Mutating a minibinder against ribosomal protein bS6

The target is the small ribosomal subunit protein bS6 from Verrucomicrobiota.

Target sequence: MTATASNYKATFILDTRGREESVDDLVEGLKAELASVGAEVTAVENIGRQDFVRTPDVKYTAGVYVQYDFTGSPETPAAVLEKLRLNKLVSHKMIQKA

Starting binder sequence: SSKEETLETYVDFILYFLHAGFLKYALNMAKSAKEFIRENFDDAEEAIRIVEKMGLSRKTAEIIIKFLRGEKEITLESVKEFKKELQ

Co-folded model of the target and the binder:
Amino acid sequence: MTATASNYKATFILDTRGREESVDDLVEGLKAELASVGAEVTAVENIGRQDFVRTPDVKYTAGVYVQYDFTGSPETPAAVLEKLRLNKLVSHKMIQKA
Amino acid sequence: SSKEETLETYVDFILYFLHAGFLKYALNMAKSAKEFIRENFDDAEEAIRIVEKMGLSRKTAEIIIKFLRGEKEITLESVKEFKKELQ
Repeated sequence: MTATASNYKATFILDTRGREESVDDLVEGLKAELASVGAEVTAVENIGRQDFVRTPDVKYTAGVYVQYDFTGSPETPAAVLEKLRLNKLVSHKMIQKA
Repeated sequence: SSKEETLETYVDFILYFLHAGFLKYALNMAKSAKEFIRENFDDAEEAIRIVEKMGLSRKTAEIIIKFLRGEKEITLESVKEFKKELQ
């Protein structure tokens, strides 16, 4: 058995403040970042922009919520999270098994 | 601790989705959280204490964990009731 493919769902909140790119462009760029660590994206959903309930940063009051469905190996979720650890676009991130 | 961080992240995103009015997404996240909690937390008190450490009141933490550990299937209707209870 060379690899076991599993289904995952990533939920990201994007900090688009100060960026000239459209949300669609940012979403496409993130898809490429996921692909670079072996996450094969099968669906993308732009949920929308909404205010936060809790924020430690008074200037960051709302974000864009997006979800990516992807397949990969059991190691892929950790690799995605590590790839995005210093990515300033992705302020909040979570990956769950689908 | 991996299970502690995972629980905290589930609760964060459930609350974010509820506040945003994204009830369908809150529903899907809550179903996943319920399964995770069932598999990783035998003791409700342990889960409640973790949620308290996030800066939520004891009462709020109890409401959240009671909802996520309940015997009934989580539905859009129960998510709406849960949101009202948190207010």

All structures and binding effects here are predicted from modelled interfaces, not measured.

After Tyr10Trp and Tyr16Arg in the binder's first helix, does binding go down? Tyr10 rests on the target's Met94, while Tyr16 touches target Ile13, Phe52 and Tyr65 and hydrogen-bonds to His92.

Prediction: No, it goes up sharply, and this mutant becomes the parent sequence for further mutations. Trp10 also reaches target Gln96. Arg16 loses Ile13 and Phe52, but its long, polar side chain keeps Tyr65 and the His92 bond. Binder Met29 and Ser32 gain contacts too, so the cause could lie with either mutation.

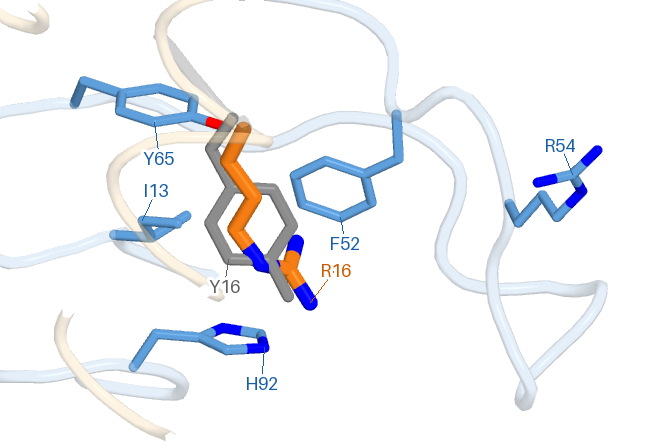
Tyr16Arg near target Ile13, Phe52, Tyr65 and His92, with the old side chain gray, the new one orange and target residues blue. Dashes in these pictures mark polar contacts in a single prediction; the text goes by what most predictions agree on, which may be fewer bonds.

Do Asn28Gln and Thr60Arg leave the target bound more firmly than the parent sequence does? Asn28, in the second helix, hydrogen-bonds to target Gln96; Thr60, in the fourth, has no lasting contact.

Prediction: No, less firmly. The longer Gln28 trades Gln96 for target Lys9 and a hydrogen bond to Gln67, possibly a poor exchange. Arg60 stays off the interface.

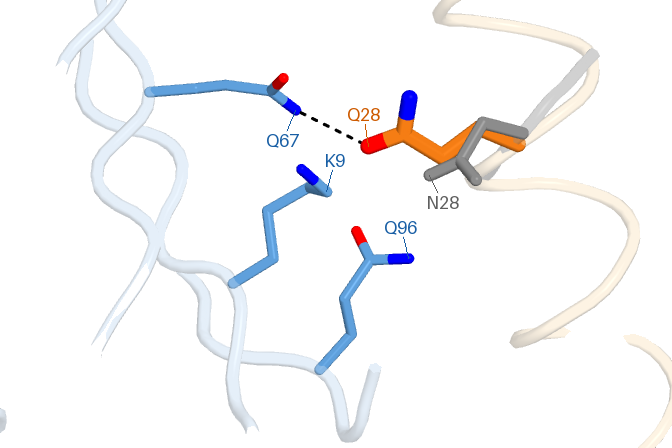
Asn28Gln with target Lys9, Gln67 and Gln96.

Do Trp10Tyr, Leu23Tyr and Leu56Ile impair binding? Trp10 lies against target Met94 and Gln96, while neither leucine, in the second helix and a later loop, touches the target consistently.

Prediction: No, they improve it, giving a new parent sequence. Tyr10 keeps both partners, so tryptophan's bulk seems unnecessary, and Arg16 now touches target Ile13. Tyr23 and Ile56 make no regular contact, and the interface doesn't explain the gain.

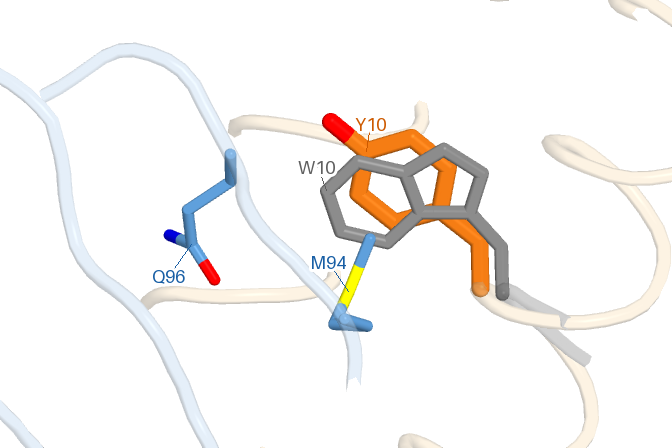
Trp10Tyr with target Met94 and Gln96.

Does the binder bind better with Thr9Asp, Arg16Met and Phe17Leu, all in the first helix? Thr9 touches target Met94, Arg16 bonds to His92, and Phe17 covers Thr11, Ile47 and Tyr65.

Prediction: No, worse. Asp9 puts a charge beside the target's greasy Met94, Met16 loses the hydrogen bond, and the smaller Leu17 retains only Tyr65. Any of these could contribute.

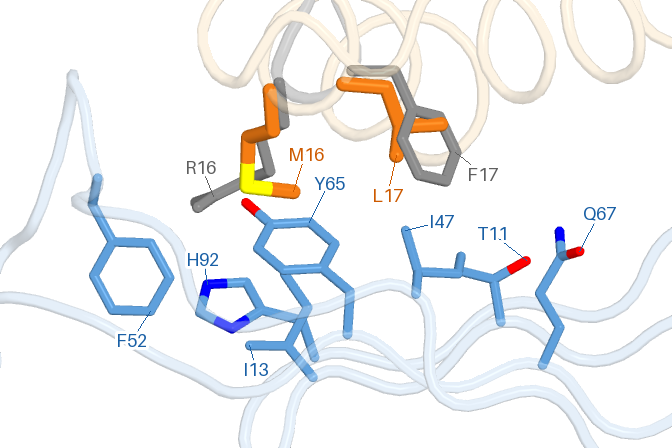
Arg16Met and Phe17Leu with target Thr11, Ile13, Ile47, Tyr65 and His92.

Does binding drop after Phe13Leu, Phe17Gln and Phe22Leu? Phe13 sits on the target's strands among Thr11, Ile13, His92, Lys93 and Met94, with Phe17 one helical turn along. Phe22, in the following loop, touches target Ile47 and Gln50.

Prediction: Yes, steeply, and no reliable bound arrangement emerges. Removing these rings together probably strips away too much hydrophobic packing.

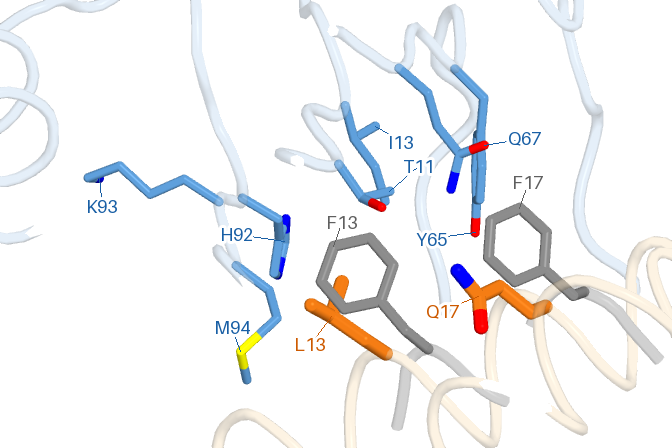
Phe13Leu and Phe17Gln with target Thr11, Ile13, Tyr65, His92 and Met94.

Is the target held more firmly with Phe17Ala and His19Pro? Phe17 spans target Thr11, Ile47 and Tyr65, and His19, late in the first helix, meets Val53 in a target loop.

Prediction: No, far less firmly, with the binder's placement uncertain. Alanine cannot fill a ring's space, and proline may distort the helix.

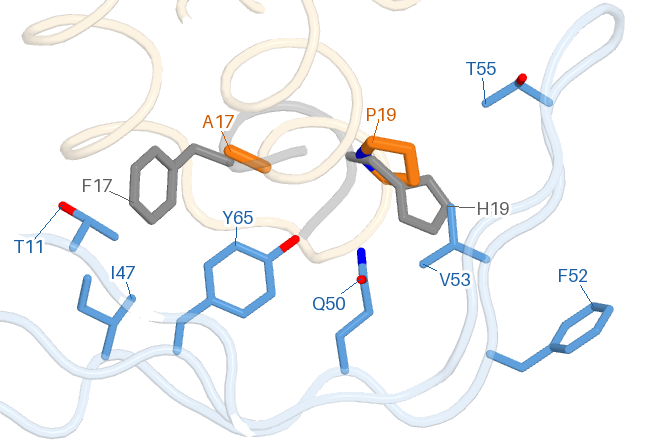
Phe17Ala and His19Pro with target Thr11, Ile47, Val53 and Tyr65.

Do Phe13Trp and Ala20Ser weaken binding? Phe13 nestles between target Thr11, Ile13 and residues 92 to 94, while Ala20 ends the first helix against target Gln50.

Prediction: Yes, greatly. Ser20 keeps Gln50 and Trp13 adds target Tyr65, but binder Arg16 stops packing against Tyr65 and His92. The larger ring may crowd its neighbour, though serine could share the blame.

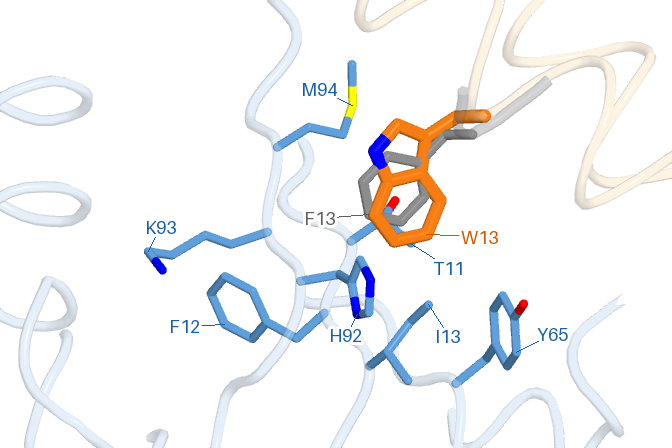
Phe13Trp with target Thr11, Ile13, Tyr65, His92 and Met94.

Is binding better with Phe13Gln, Phe17Asn and His19Phe? The phenylalanines cover the target's strands from Ile47 across to Met94, and His19 touches target Val53.

Prediction: No, much worse, and the complex cannot be modelled with confidence. Polar amides are likely poor substitutes on this largely nonpolar patch, and a new ring at its edge does not rescue the mutant.

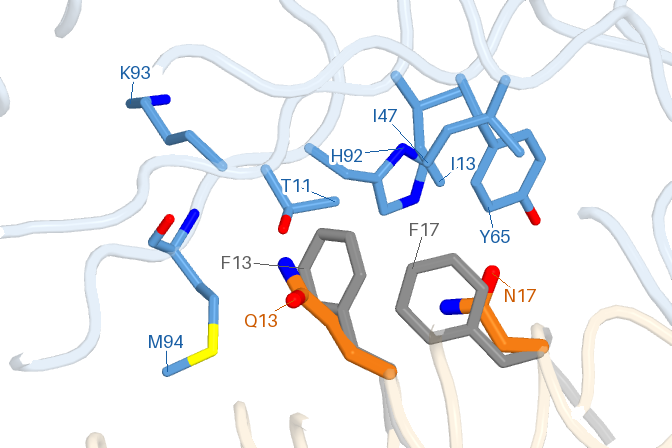
Phe13Gln and Phe17Asn, overlaid on the parent's pose, with target Thr11, Ile13, Ile47, Tyr65 and Met94.

After Tyr10Ile and Met29Phe, does binding fall? Both old residues touch target Met94, Met29 from the second helix, and Tyr10 also reaches Gln96.

Prediction: Yes, a long way. Ile10 loses Gln96, and Phe29 leaves Met94 for Thr11 and Gln96. Binder Ser32 gains a hydrogen bond to Gln96 as Asn28 loses its own. A rigid ring may fit here less easily than flexible methionine.

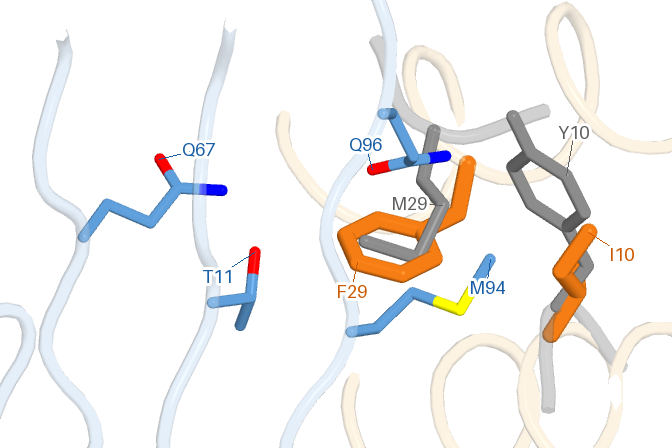
Met29Phe and Tyr10Ile with target Thr11, Met94 and Gln96.

Do Ala20Gly, Phe22Val and Tyr25Phe give a firmer hold than the parent sequence? Ala20 and Phe22 touch target Gln50, and Phe22 also Ile47. Tyr25, in the second helix, lies on target Glu45, Ile47 and Gln67 and hydrogen-bonds to Glu45.

Prediction: No, a far looser one. Gly20 only grazes Gln50 and Val22 loses it. Phe25 keeps its packing but has no hydroxyl for Glu45, and binder Asn28 loses its Gln96 bond. These losses probably add up.

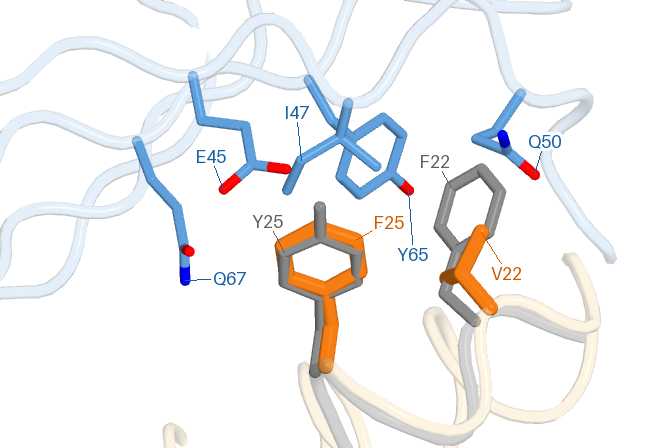
Tyr25Phe and Phe22Val with target Glu45, Ile47, Gln50 and Gln67.

Do Thr9Phe and Phe13Glu harm binding? Both old residues touch target Met94, with Phe13 extending over Thr11, Ile13, His92 and Lys93.

Prediction: Yes, severely, leaving no dependable model of the complex. Burying glutamate's charge beside the target's Ile13 and Met94 is a likely cost, although the bulky Phe9 may also matter.

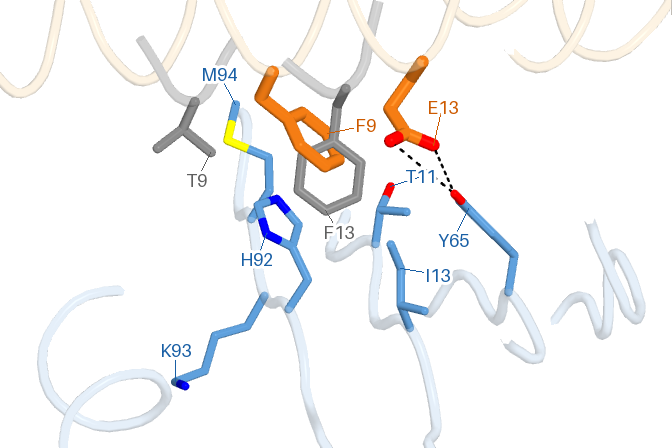
Phe13Glu and Thr9Phe with target Thr11, Ile13, His92 and Met94.

Does the binder do better with Tyr25Ile and Ser32Asn? Tyr25 bonds to target Glu45 and touches Ile47 and Gln67; Ser32, further along the second helix, meets target Gln96.

Prediction: No, far worse. Ile25 keeps only Ile47, Asn32 merely brushes Gln96 and Lys97, and binder Asn28 loses its hydrogen bond. Isoleucine seems to lack both the reach and the polar tip this site suits.

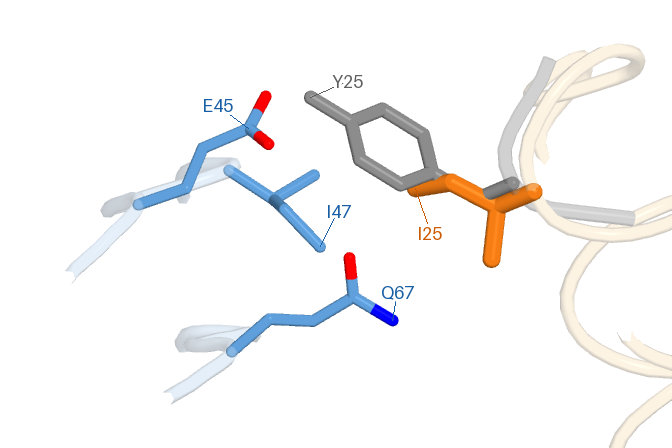
Tyr25Ile with target Glu45, Ile47 and Gln67.

Does binding decline after Tyr25Thr, Asn28Thr and Met29Tyr? Tyr25 and Asn28 hydrogen-bond to target Glu45 and Gln96 respectively, and Met29 rests on Met94.

Prediction: Yes, drastically, and the binder finds no convincing position. The threonines are probably too short to preserve those bonds, while tyrosine adds bulk to the same helix face.

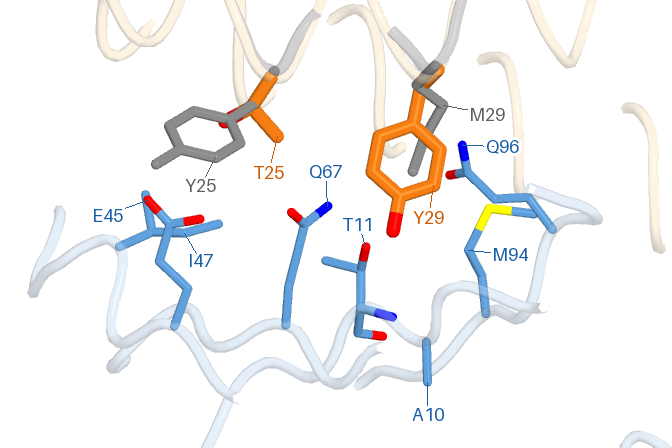
Met29Tyr and Tyr25Thr, overlaid on the parent's pose, with target Glu45, Ile47, Met94 and Gln96.

Is the target bound more firmly with Asp12Glu, Ala20Leu and Ser32Glu? Asp12, in the first helix, skims target His92, while Ala20 and Ser32 sit against Gln50 and Gln96.

Prediction: No, much less firmly, with no trustworthy pose. Every replacement is larger, so crowding at the small residues 20 and 32 is plausible.

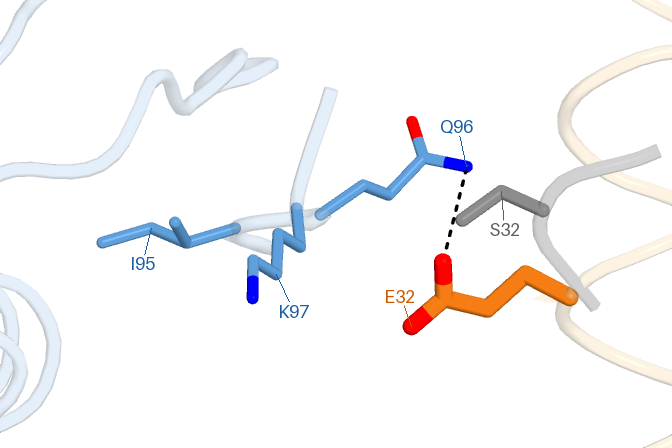
Ser32Glu with target Ile95, Gln96 and Lys97.

Do Thr9Val and Phe22Asn impair binding? Thr9 touches target Met94, and the loop residue Phe22 leans on target Ile47 and Gln50.

Prediction: No, they improve it, and this mutant becomes the parent sequence. Val9 replaces a hydroxyl with a methyl, which should suit Met94. Asn22 gives up Ile47 but hydrogen-bonds to Gln50, pairing amide with amide. Either change could account for the gain.

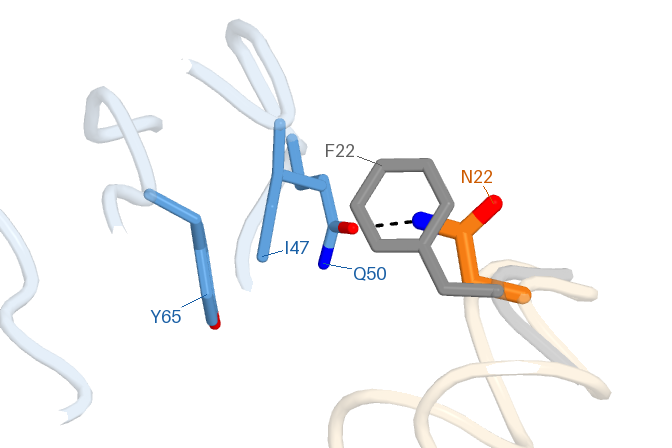
Phe22Asn with target Ile47, Gln50 and Tyr65.

Does binding improve with Val9Ala, Phe17Val and Asn28Leu? Val9 meets target Met94, Phe17 now covers Thr11, Ile47, Gln50 and Tyr65, and Asn28 bonds to Gln96.

Prediction: No, it is much worse, and the docking is uncertain. Ala9 and Val17 offer less nonpolar surface and leucine's side chain cannot hydrogen-bond, all plausible costs.

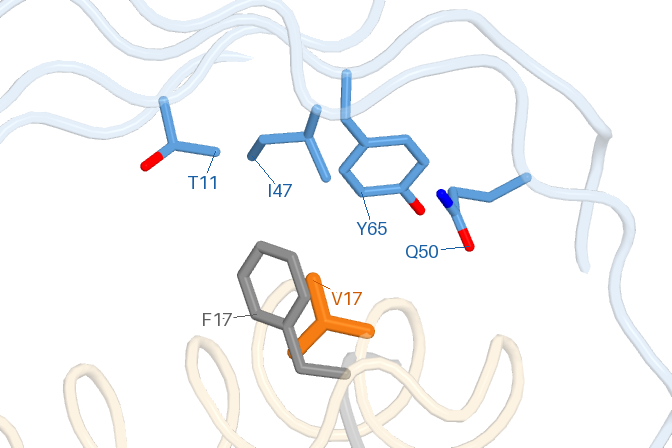
Phe17Val with target Thr11, Ile47, Gln50 and Tyr65.

After Tyr10Phe and Tyr25Phe, does binding go down? Tyr10 lies on target Met94 and Gln96, and Tyr25 hydrogen-bonds to Glu45.

Prediction: Yes, sharply, with no well-defined complex. Only the hydroxyls are removed. Tyr25's has a clear partner in Glu45, making it the likelier loss, though Tyr10's may count too.

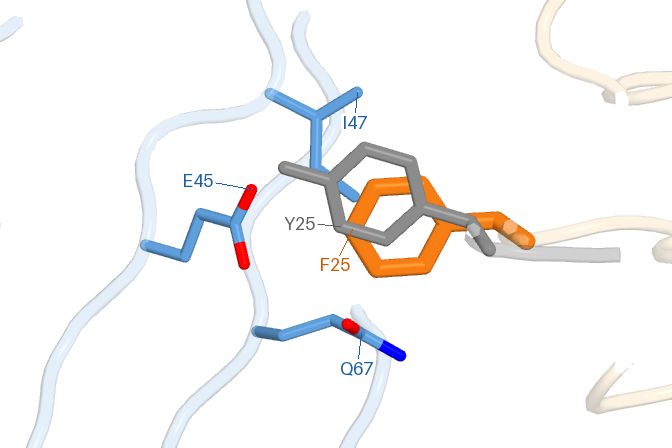
Tyr25Phe with target Glu45, Ile47 and Gln67.

Do Arg16Glu and Asn22Phe hold the target more firmly than the parent sequence does? Arg16 touches target Ile13 and Tyr65 and bonds to His92; Asn22 bonds to Gln50.

Prediction: No, far less firmly. Glu16 turns to the target's loop, bonding to the backbone of Val53 and Arg54, and binder Asp12 forms a salt bridge with that arginine. Phe22 returns to Ile47 and Gln50. The new contacts apparently fail to offset the lost His92 and Gln50 bonds.

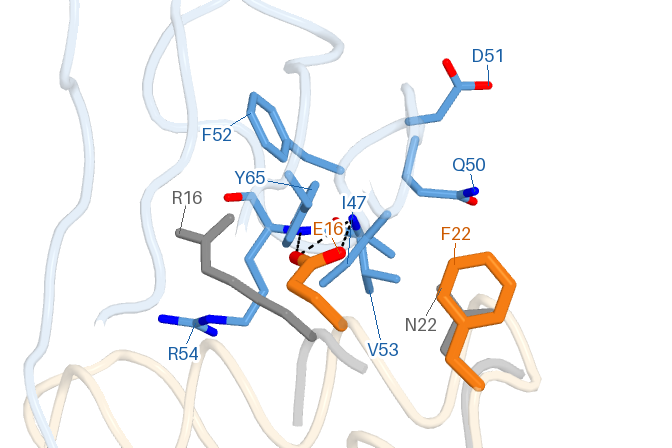
Arg16Glu and Asn22Phe with target Ile47, Gln50, Val53, Arg54 and Tyr65.

The best design carries Thr9Val, Tyr16Arg, Phe22Asn, Leu23Tyr and Leu56Ile. It has a confidently modelled interface and is predicted to bind far better than the start.

Final binder sequence: SSKEETLEVYVDFILRFLHAGNYKYALNMAKSAKEFIRENFDDAEEAIRIVEKMGISRKTAEIIIKFLRGEKEITLESVKEFKKELQ

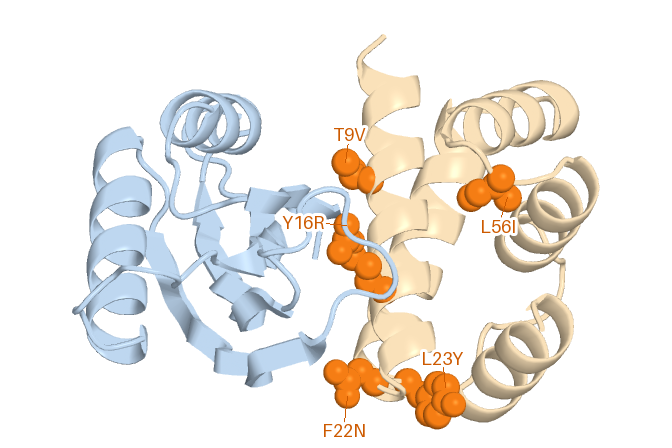
The final complex, with the target pale blue, the binder pale orange and side chains that differ from the start as orange spheres.

Because mutations came in groups, individual preferences are inferences. The predictions favor phenylalanines at binder positions 13 and 17, covering the target's strands around Thr11, Ile13, Ile47, Tyr65 and Met94. Binder Val9, a ring at 10 and a flexible Met29 complete the packing on target Met94. Around this core they favor hydrogen bonds from binder Arg16 to target His92, Asn22 to Gln50, Tyr25 to Glu45 and Asn28 to Gln96, with small residues such as Ala20 and Ser32 alongside.

The predictions discourage smaller or polar residues at 13 and 17, tryptophan at 13, rings at 29, proline at 19, glutamate at 16 and losing Tyr25's hydroxyl. Extra contacts with the target's Arg54 loop do not appear to make up for disturbing this arrangement.